# Mutating a minibinder against a STAS domain protein

The binder covered an exposed β-strand and the neighbouring loops of a STAS domain-containing protein from Microbacteriaceae, and also reached a nearby helix. All structures here were predicted, and every binding outcome was computed from them rather than measured.

Target sequence: MTADAESIPLLVTLGHSGDGMFNLRFPPEYRDEILSLLDDNGIEHGTIMEFSAGTDLAIEAVKFLGAGGGLVAISLMIKTFVQRHNGKRVILKRGEFEIEVAGFSEKKTEQFLQTMATEQAQRDAEWRRVVGKMPVDEND

Starting binder, 69 residues: DDDKYDSLYTNFPGGTLKIYLESKDRVVIVDIPDATEEEVDEINEILKEVADKLSFEELKALMEALKGR

A model of the two together, with the target as the first chain:
Amino acid sequence: MTADAESIPLLVTLGHSGDGMFNLRFPPEYRDEILSLLDDNGIEHGTIMEFSAGTDLAIEAVKFLGAGGGLVAISLMIKTFVQRHNGKRVILKRGEFEIEVAGFSEKKTEQFLQTMATEQAQRDAEWRRVVGKMPVDEND
Amino acid sequence: DDDKYDSLYTNFPGGTLKIYLESKDRVVIVDIPDATEEEVDEINEILKEVADKLSFEELKALMEALKGR
Repeated sequence: MTADAESIPLLVTLGHSGDGMFNLRFPPEYRDEILSLLDDNGIEHGTIMEFSAGTDLAIEAVKFLGAGGGLVAISLMIKTFVQRHNGKRVILKRGEFEIEVAGFSEKKTEQFLQTMATEQAQRDAEWRRVVGKMPVDEND
Repeated sequence: DDDKYDSLYTNFPGGTLKIYLESKDRVVIVDIPDATEEEVDEINEILKEVADKLSFEELKALMEALKGR
């Protein structure tokens, strides 16, 4: 019946920085709104620009650890975004898995994000172990 | 000789711009403190223009030069 409804993809992917962040990827037309929602929810974030492989999505690193409110705040931000766009299907993706956010509670949305947070935490731990053996040119 | 890289990206949360250059066995991270949005836009434009043209070592040298701006 509503197969023609406009969809808004929100992709959650691995981040790099090791500071308890993963990447949120979304259509660029929603960037100002999403940045405002992140700020309103006290979520630390940073704008990512990738140059090695193209995608048409905007990318924001978002903090899920620390003083910024964690996964609860991110889940609430996403649900607020869904409420503002209730005529559209907001699809949250994590690799091969996806949910239509409107059909999930805030807690289930948080649980969906927790899997990415766990994967990112594992990557951060591996990164810290590897970086101890590599040259890092941060100050030279 | 083809000194390729796997990824090049920037992260700007405000205040400090971080530039990451990665290959299979190396990571280079440069912090540019006290960067304005205008400076970040300029740096991203430079990186976008050269990303497909420079090798890992050439990009590393550019990043070090940007650090000393």

The binder's first strand paired with the target, its Leu8, Thr10 and Phe12 making backbone hydrogen bonds to target Phe51, Met49 and Thr47, respectively. Its first helix also lay against Phe51. This design was the initial baseline.

## Trial 1: G14K

Binder Gly14 sat in a loop, with no stable target contact. The G14K variant, set against the baseline, was predicted to be an equivalent binder and was not kept. The lysine found no partner, which probably explained the tie, although a hydrogen bond appeared elsewhere, between binder Tyr20 and target Asp19.

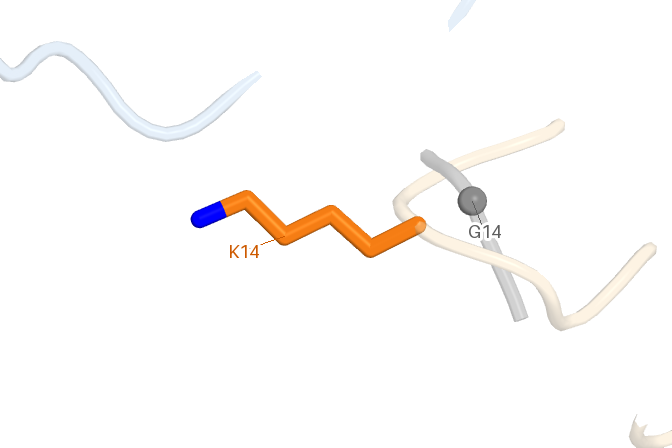
G14K, with the old residue in gray and the new in orange; target residues, blue in close-ups, were too distant to draw. Only one of the repeated predictions is pictured each time, with dashes for its possible hydrogen bonds; the text counts only contacts that most of the models share.

## Trial 2: T10F/D31Y

Binder Thr10 paired with target Met49 and rested against Phe51, while Asp31, in the binder's third strand, had no lasting contact. With T10F/D31Y, the modelled complex seemed far more loosely bound. No reliable pose emerged, and the effects of the two mutations could not be separated.

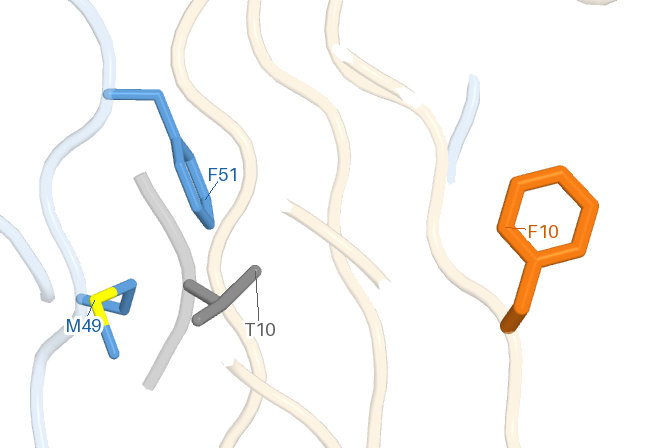
T10F laid onto the baseline pose, beside target Met49 and Phe51.

## Trial 3: T10S

This mutation kept the hydroxyl of binder Thr10, next to target Phe51, and removed its methyl group. The predicted interaction lost a great deal of strength against the baseline. The variant could not be placed with confidence. Serine offers less packing surface and favors strands less than threonine does, and either difference may have mattered.

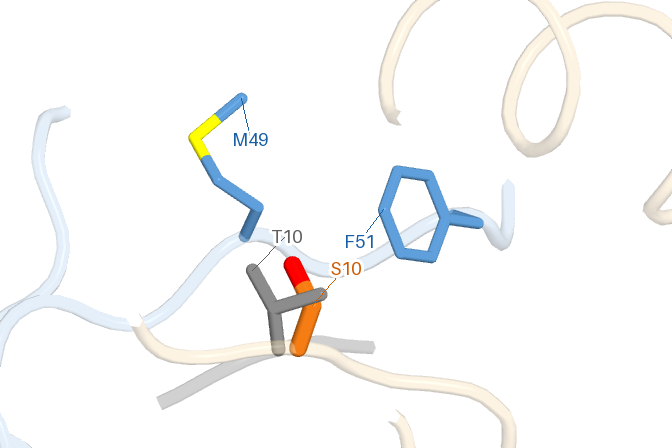
T10S, with target Met49 and Phe51.

## Trial 4: D25I

Binder Asp25, in a loop, only grazed target Met134. Per the model, D25I probably lowered affinity sharply. There was no dependable pose, and so faint a contact did not explain the loss. Aspartate often suits turns better than isoleucine, so the binder's own shape may have suffered.

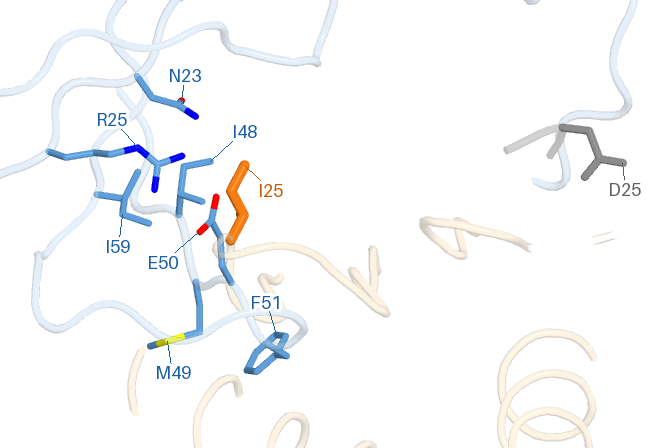
D25I overlaid on the baseline pose, with target residues including Asn23, Arg25, Glu50 and Phe51.

## Trial 5: T10V/V28N

Binder Thr10, beside target Met49 and Phe51, was changed together with Val28, a third-strand residue without steady target contact. The short version for T10V/V28N: likely much worse binding, as computed. The pose was uncertain. A polar asparagine could have disturbed the binder's fold, but neither mutation was tested alone.

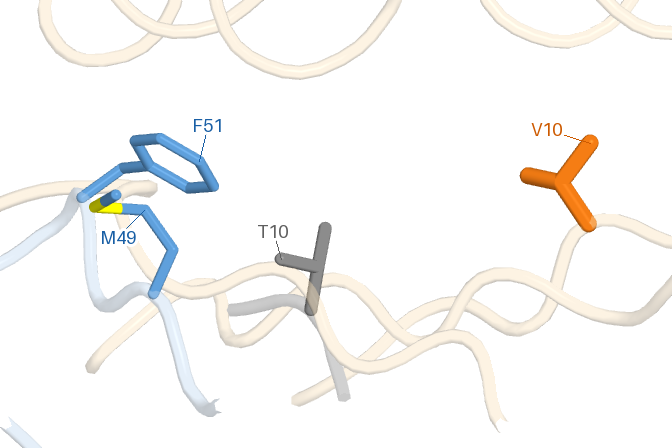
T10V laid onto the baseline pose, near target Met49 and Phe51.

## Trial 6: N11L

Binder Asn11, in the pairing strand, lay against target Ile48. With N11L, predicted binding came out stronger than for the baseline. Leucine kept the Ile48 contact and also reached target Gly46. A nonpolar side chain probably suited this patch better than an amide, which is costly to bury without a hydrogen-bond partner. N11L became the baseline.

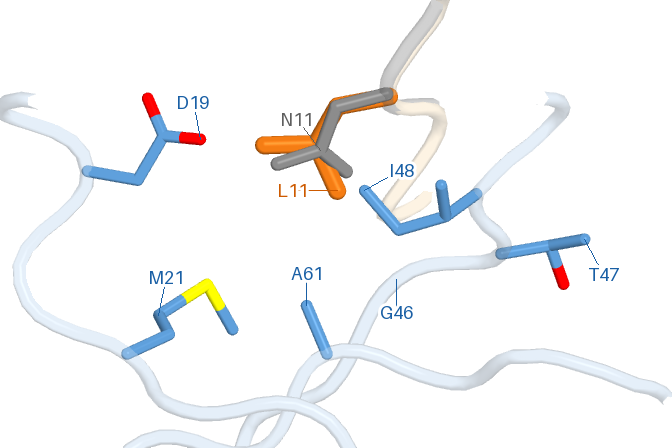
N11L, with target Gly46, Thr47 and Ile48 among the surrounding residues.

## Trial 7: L8K

Binder Leu8 both hydrogen-bonded to the backbone of target Phe51 and packed against that residue. Set against the baseline, the L8K variant was predicted to be a far weaker binder. It gave no trustworthy pose. A plausible cause was the replacement of nonpolar packing by a charged, flexible side chain at one end of the strand pairing.

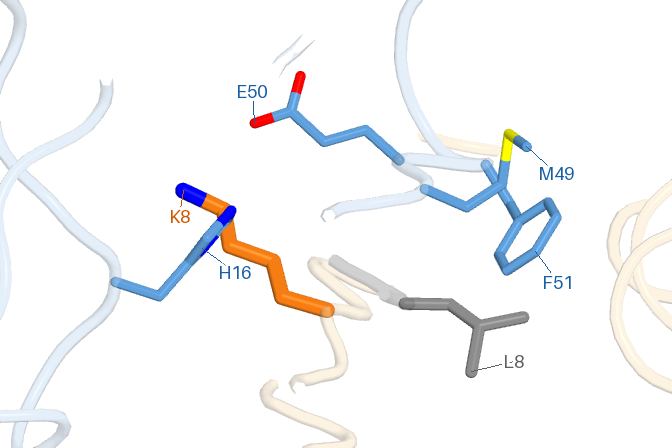
L8K superimposed on the baseline pose, with target His16, Met49, Glu50 and Phe51.

## Trial 8: L11M

Binder Leu11 covered target Gly46 and Ile48. With L11M, the modelled complex seemed more loosely bound, so leucine stayed. Methionine touched the same residues, leaving the drop unexplained by contacts. Its more flexible chain may have fitted less snugly.

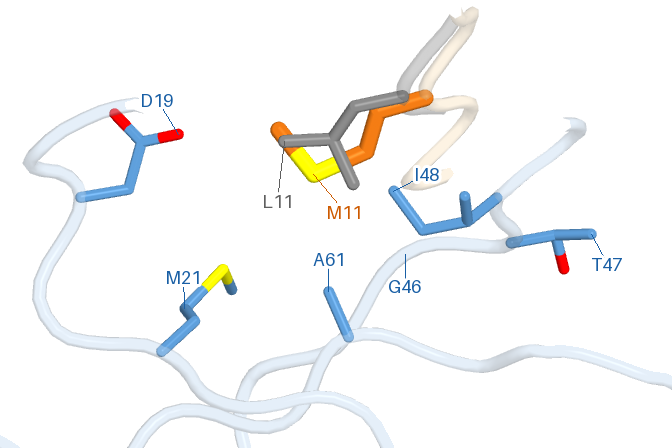
L11M, with target residues including Met21, Gly46 and Ile48.

## Trial 9: P13M/E64Y

Binder Pro13, at the end of the first strand, only brushed target His45 and Gly46. Glu64, in the binder's second helix, had no steady contact. The interaction made by the P13M/E64Y variant was predicted to gain greatly in strength over the baseline.

Met13 spread across target Met21, Glu44, His45 and Gly46, whereas Tyr64 made no stable contact. This suggested that the longer side chain at position 13 filled a site that proline could hardly reach, though no variant isolated its share. Both mutations joined N11L in the baseline.

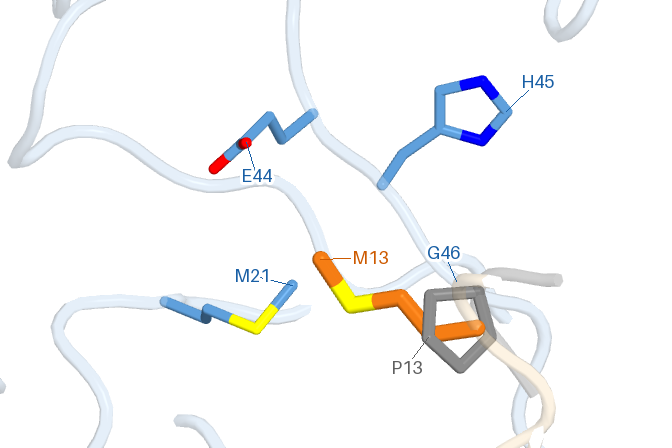
P13M, with target Met21, Glu44, His45 and Gly46.

## Trial 10: L47E

Binder Leu47 leaned on target Phe51 from the first helix. Per the model, L47E probably lowered affinity for the target. Glutamate still touched Phe51, but a carboxylate prefers water and was presumably a poorer neighbour for the ring than leucine.

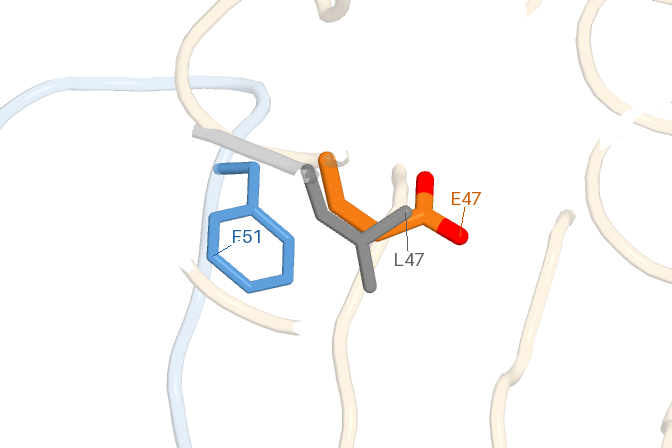
L47E, beside target Phe51.

## Trial 11: L11I/T16I

Binder Leu11 contacted target Gly46 and Ile48, while Thr16, in the binder's second strand, had no consistent partner on the target. With L11I/T16I, computed binding came out weaker than for the baseline. Ile11 retained Ile48 but lost Gly46, and Ile16 added no contact. Branching closer to the backbone may have shortened the reach of position 11, although T16I could also have contributed.

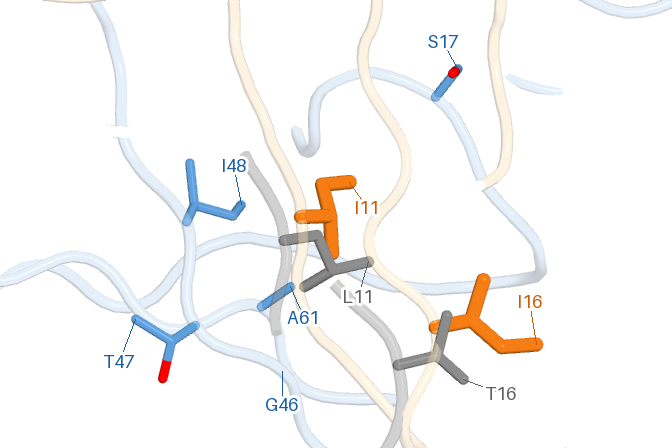
L11I/T16I, with target Ser17, Gly46, Thr47, Ile48 and Ala61.

## Trial 12: T10V/F12Y

Binder Thr10 and Phe12 made backbone hydrogen bonds to target Met49 and Thr47, and Thr10 also touched Phe51. In short, the prediction for T10V/F12Y was likely worse binding. Both backbone bonds survived, and Val10 packed against Met49 as well as Phe51, so the contacts did not account for the decline.

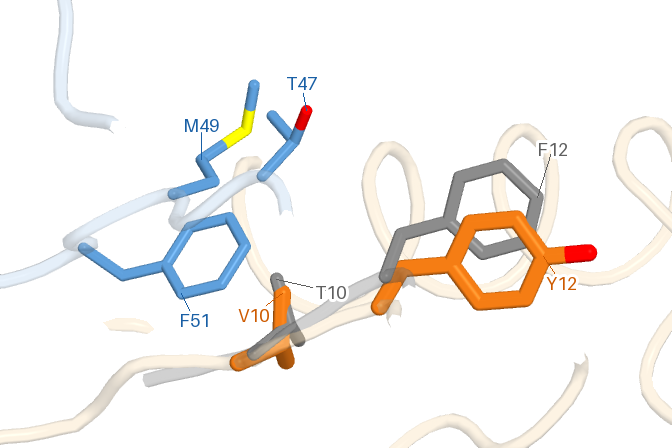
T10V/F12Y, with target Thr47, Met49 and Phe51.

## Trial 13: F12Y

Binder Phe12, whose only target contact was its backbone bond to Thr47, was now mutated alone. The F12Y variant was modelled as equivalent to the baseline in binding and was not kept. Tyrosine preserved that bond and added nothing. This pointed to T10V as the likely cost in the previous trial, perhaps through loss of the threonine hydroxyl.

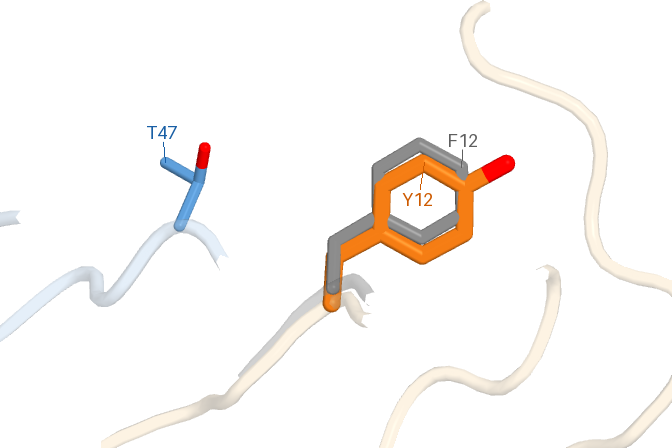
F12Y, beside target Thr47.

## Trial 14: G14K

Binder Gly14 still had no stable contact in the N11L/P13M/E64Y baseline. With G14K, the predicted complex seemed about as tightly bound, and glycine stayed. This time the lysine formed a salt bridge with target Glu44. Surface charge pairs often return little more than they cost in lost hydration and mobility, which may have been the case here.

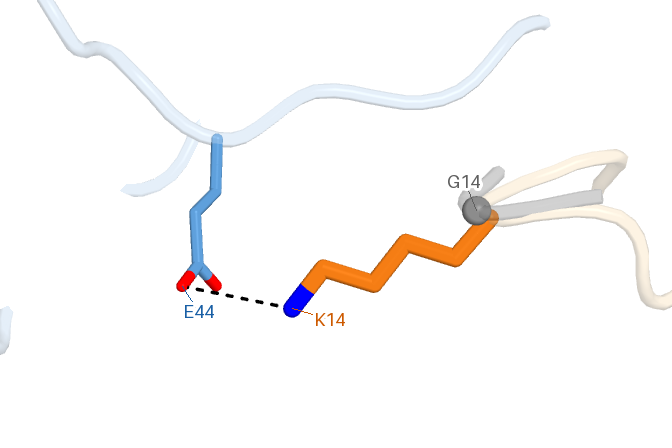
G14K, with target Glu44.

## Trial 15: T10Y

Binder Thr10, paired with target Met49 and touching Phe51, was exchanged for a large aromatic residue. The T10Y variant's computed interaction lost strength against the baseline. Tyrosine kept the backbone bond and packed against both target residues, so no missing contact explained it. Taken with the serine and valine results, this suggested that the site preferred threonine's combination of compact size, branching and a hydroxyl.

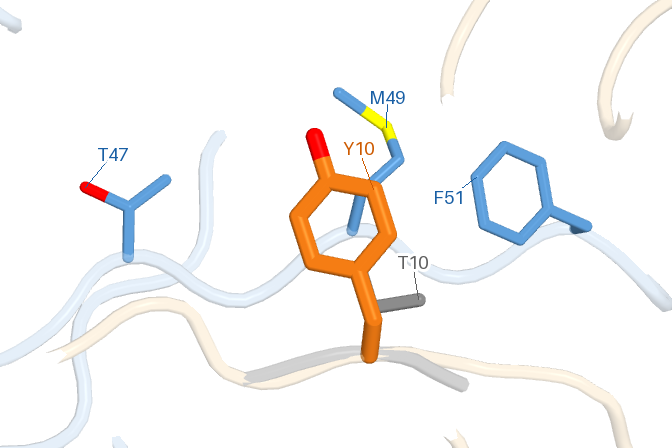
T10Y, with target Thr47, Met49 and Phe51.

## Trial 16: L47K

Binder Leu47, against target Phe51, was replaced with a positively charged residue. Per the model, L47K probably lowered affinity by a wide margin. Lysine remained in contact with Phe51, as glutamate had. Since both charges fared poorly, the position probably needed a nonpolar side chain, whether for the ring or for the packing of the binder's own helix.

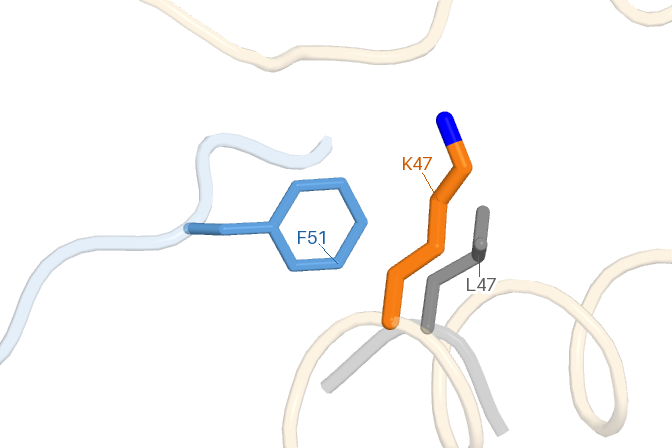
L47K, beside target Phe51.

## N11L/P13M/E64Y and what the target wanted

The best design carried N11L/P13M/E64Y. It had a confidently modelled interface and was predicted to bind far better than the start.

Final sequence: DDDKYDSLYTLFMGGTLKIYLESKDRVVIVDIPDATEEEVDEINEILKEVADKLSFEELKALMYALKGR

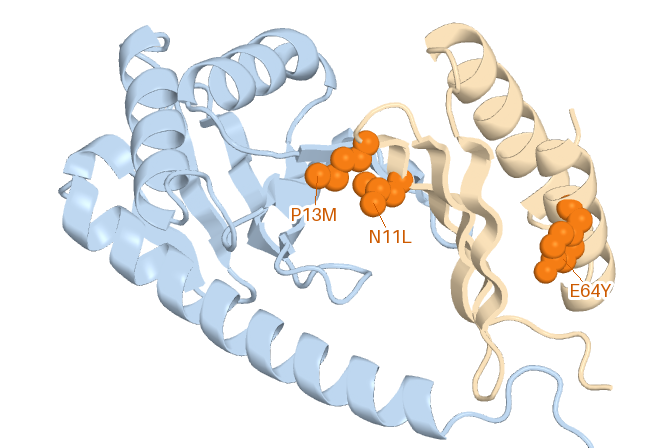
The final complex, with the target in pale blue, the binder in pale orange and the N11L/P13M/E64Y side chains as orange spheres.

The predictions favored a binder strand paired to the target through the backbones of positions 8, 10 and 12, with well-fitted, mostly nonpolar packing alongside. At one end, target Phe51 was surrounded by binder Leu8, Thr10, Asn44, Leu47, Lys48 and Ala51. Leucine was preferred at 8 and 47, and threonine at 10, while position 12 accepted phenylalanine or tyrosine.

Further along, the predictions favored leucine at 11, over target Gly46 and Ile48, and probably methionine at 13, reaching target Met21, though it was only tested alongside E64Y. Around the rim, binder Tyr9 met target His16 and Glu50, binder Val27 met target Trp127 and Met134, and binder Lys60 formed a salt bridge with target Asp137. The importance of these rim contacts went untested.

The predictions argued against lysine at 8, either charge at 47, any of the tested replacements for Thr10, and isoleucine in place of loop residue Asp25. They also gave no reward for a salt bridge from position 14 or for extra packing at position 10, so an added contact alone was not enough to improve a design.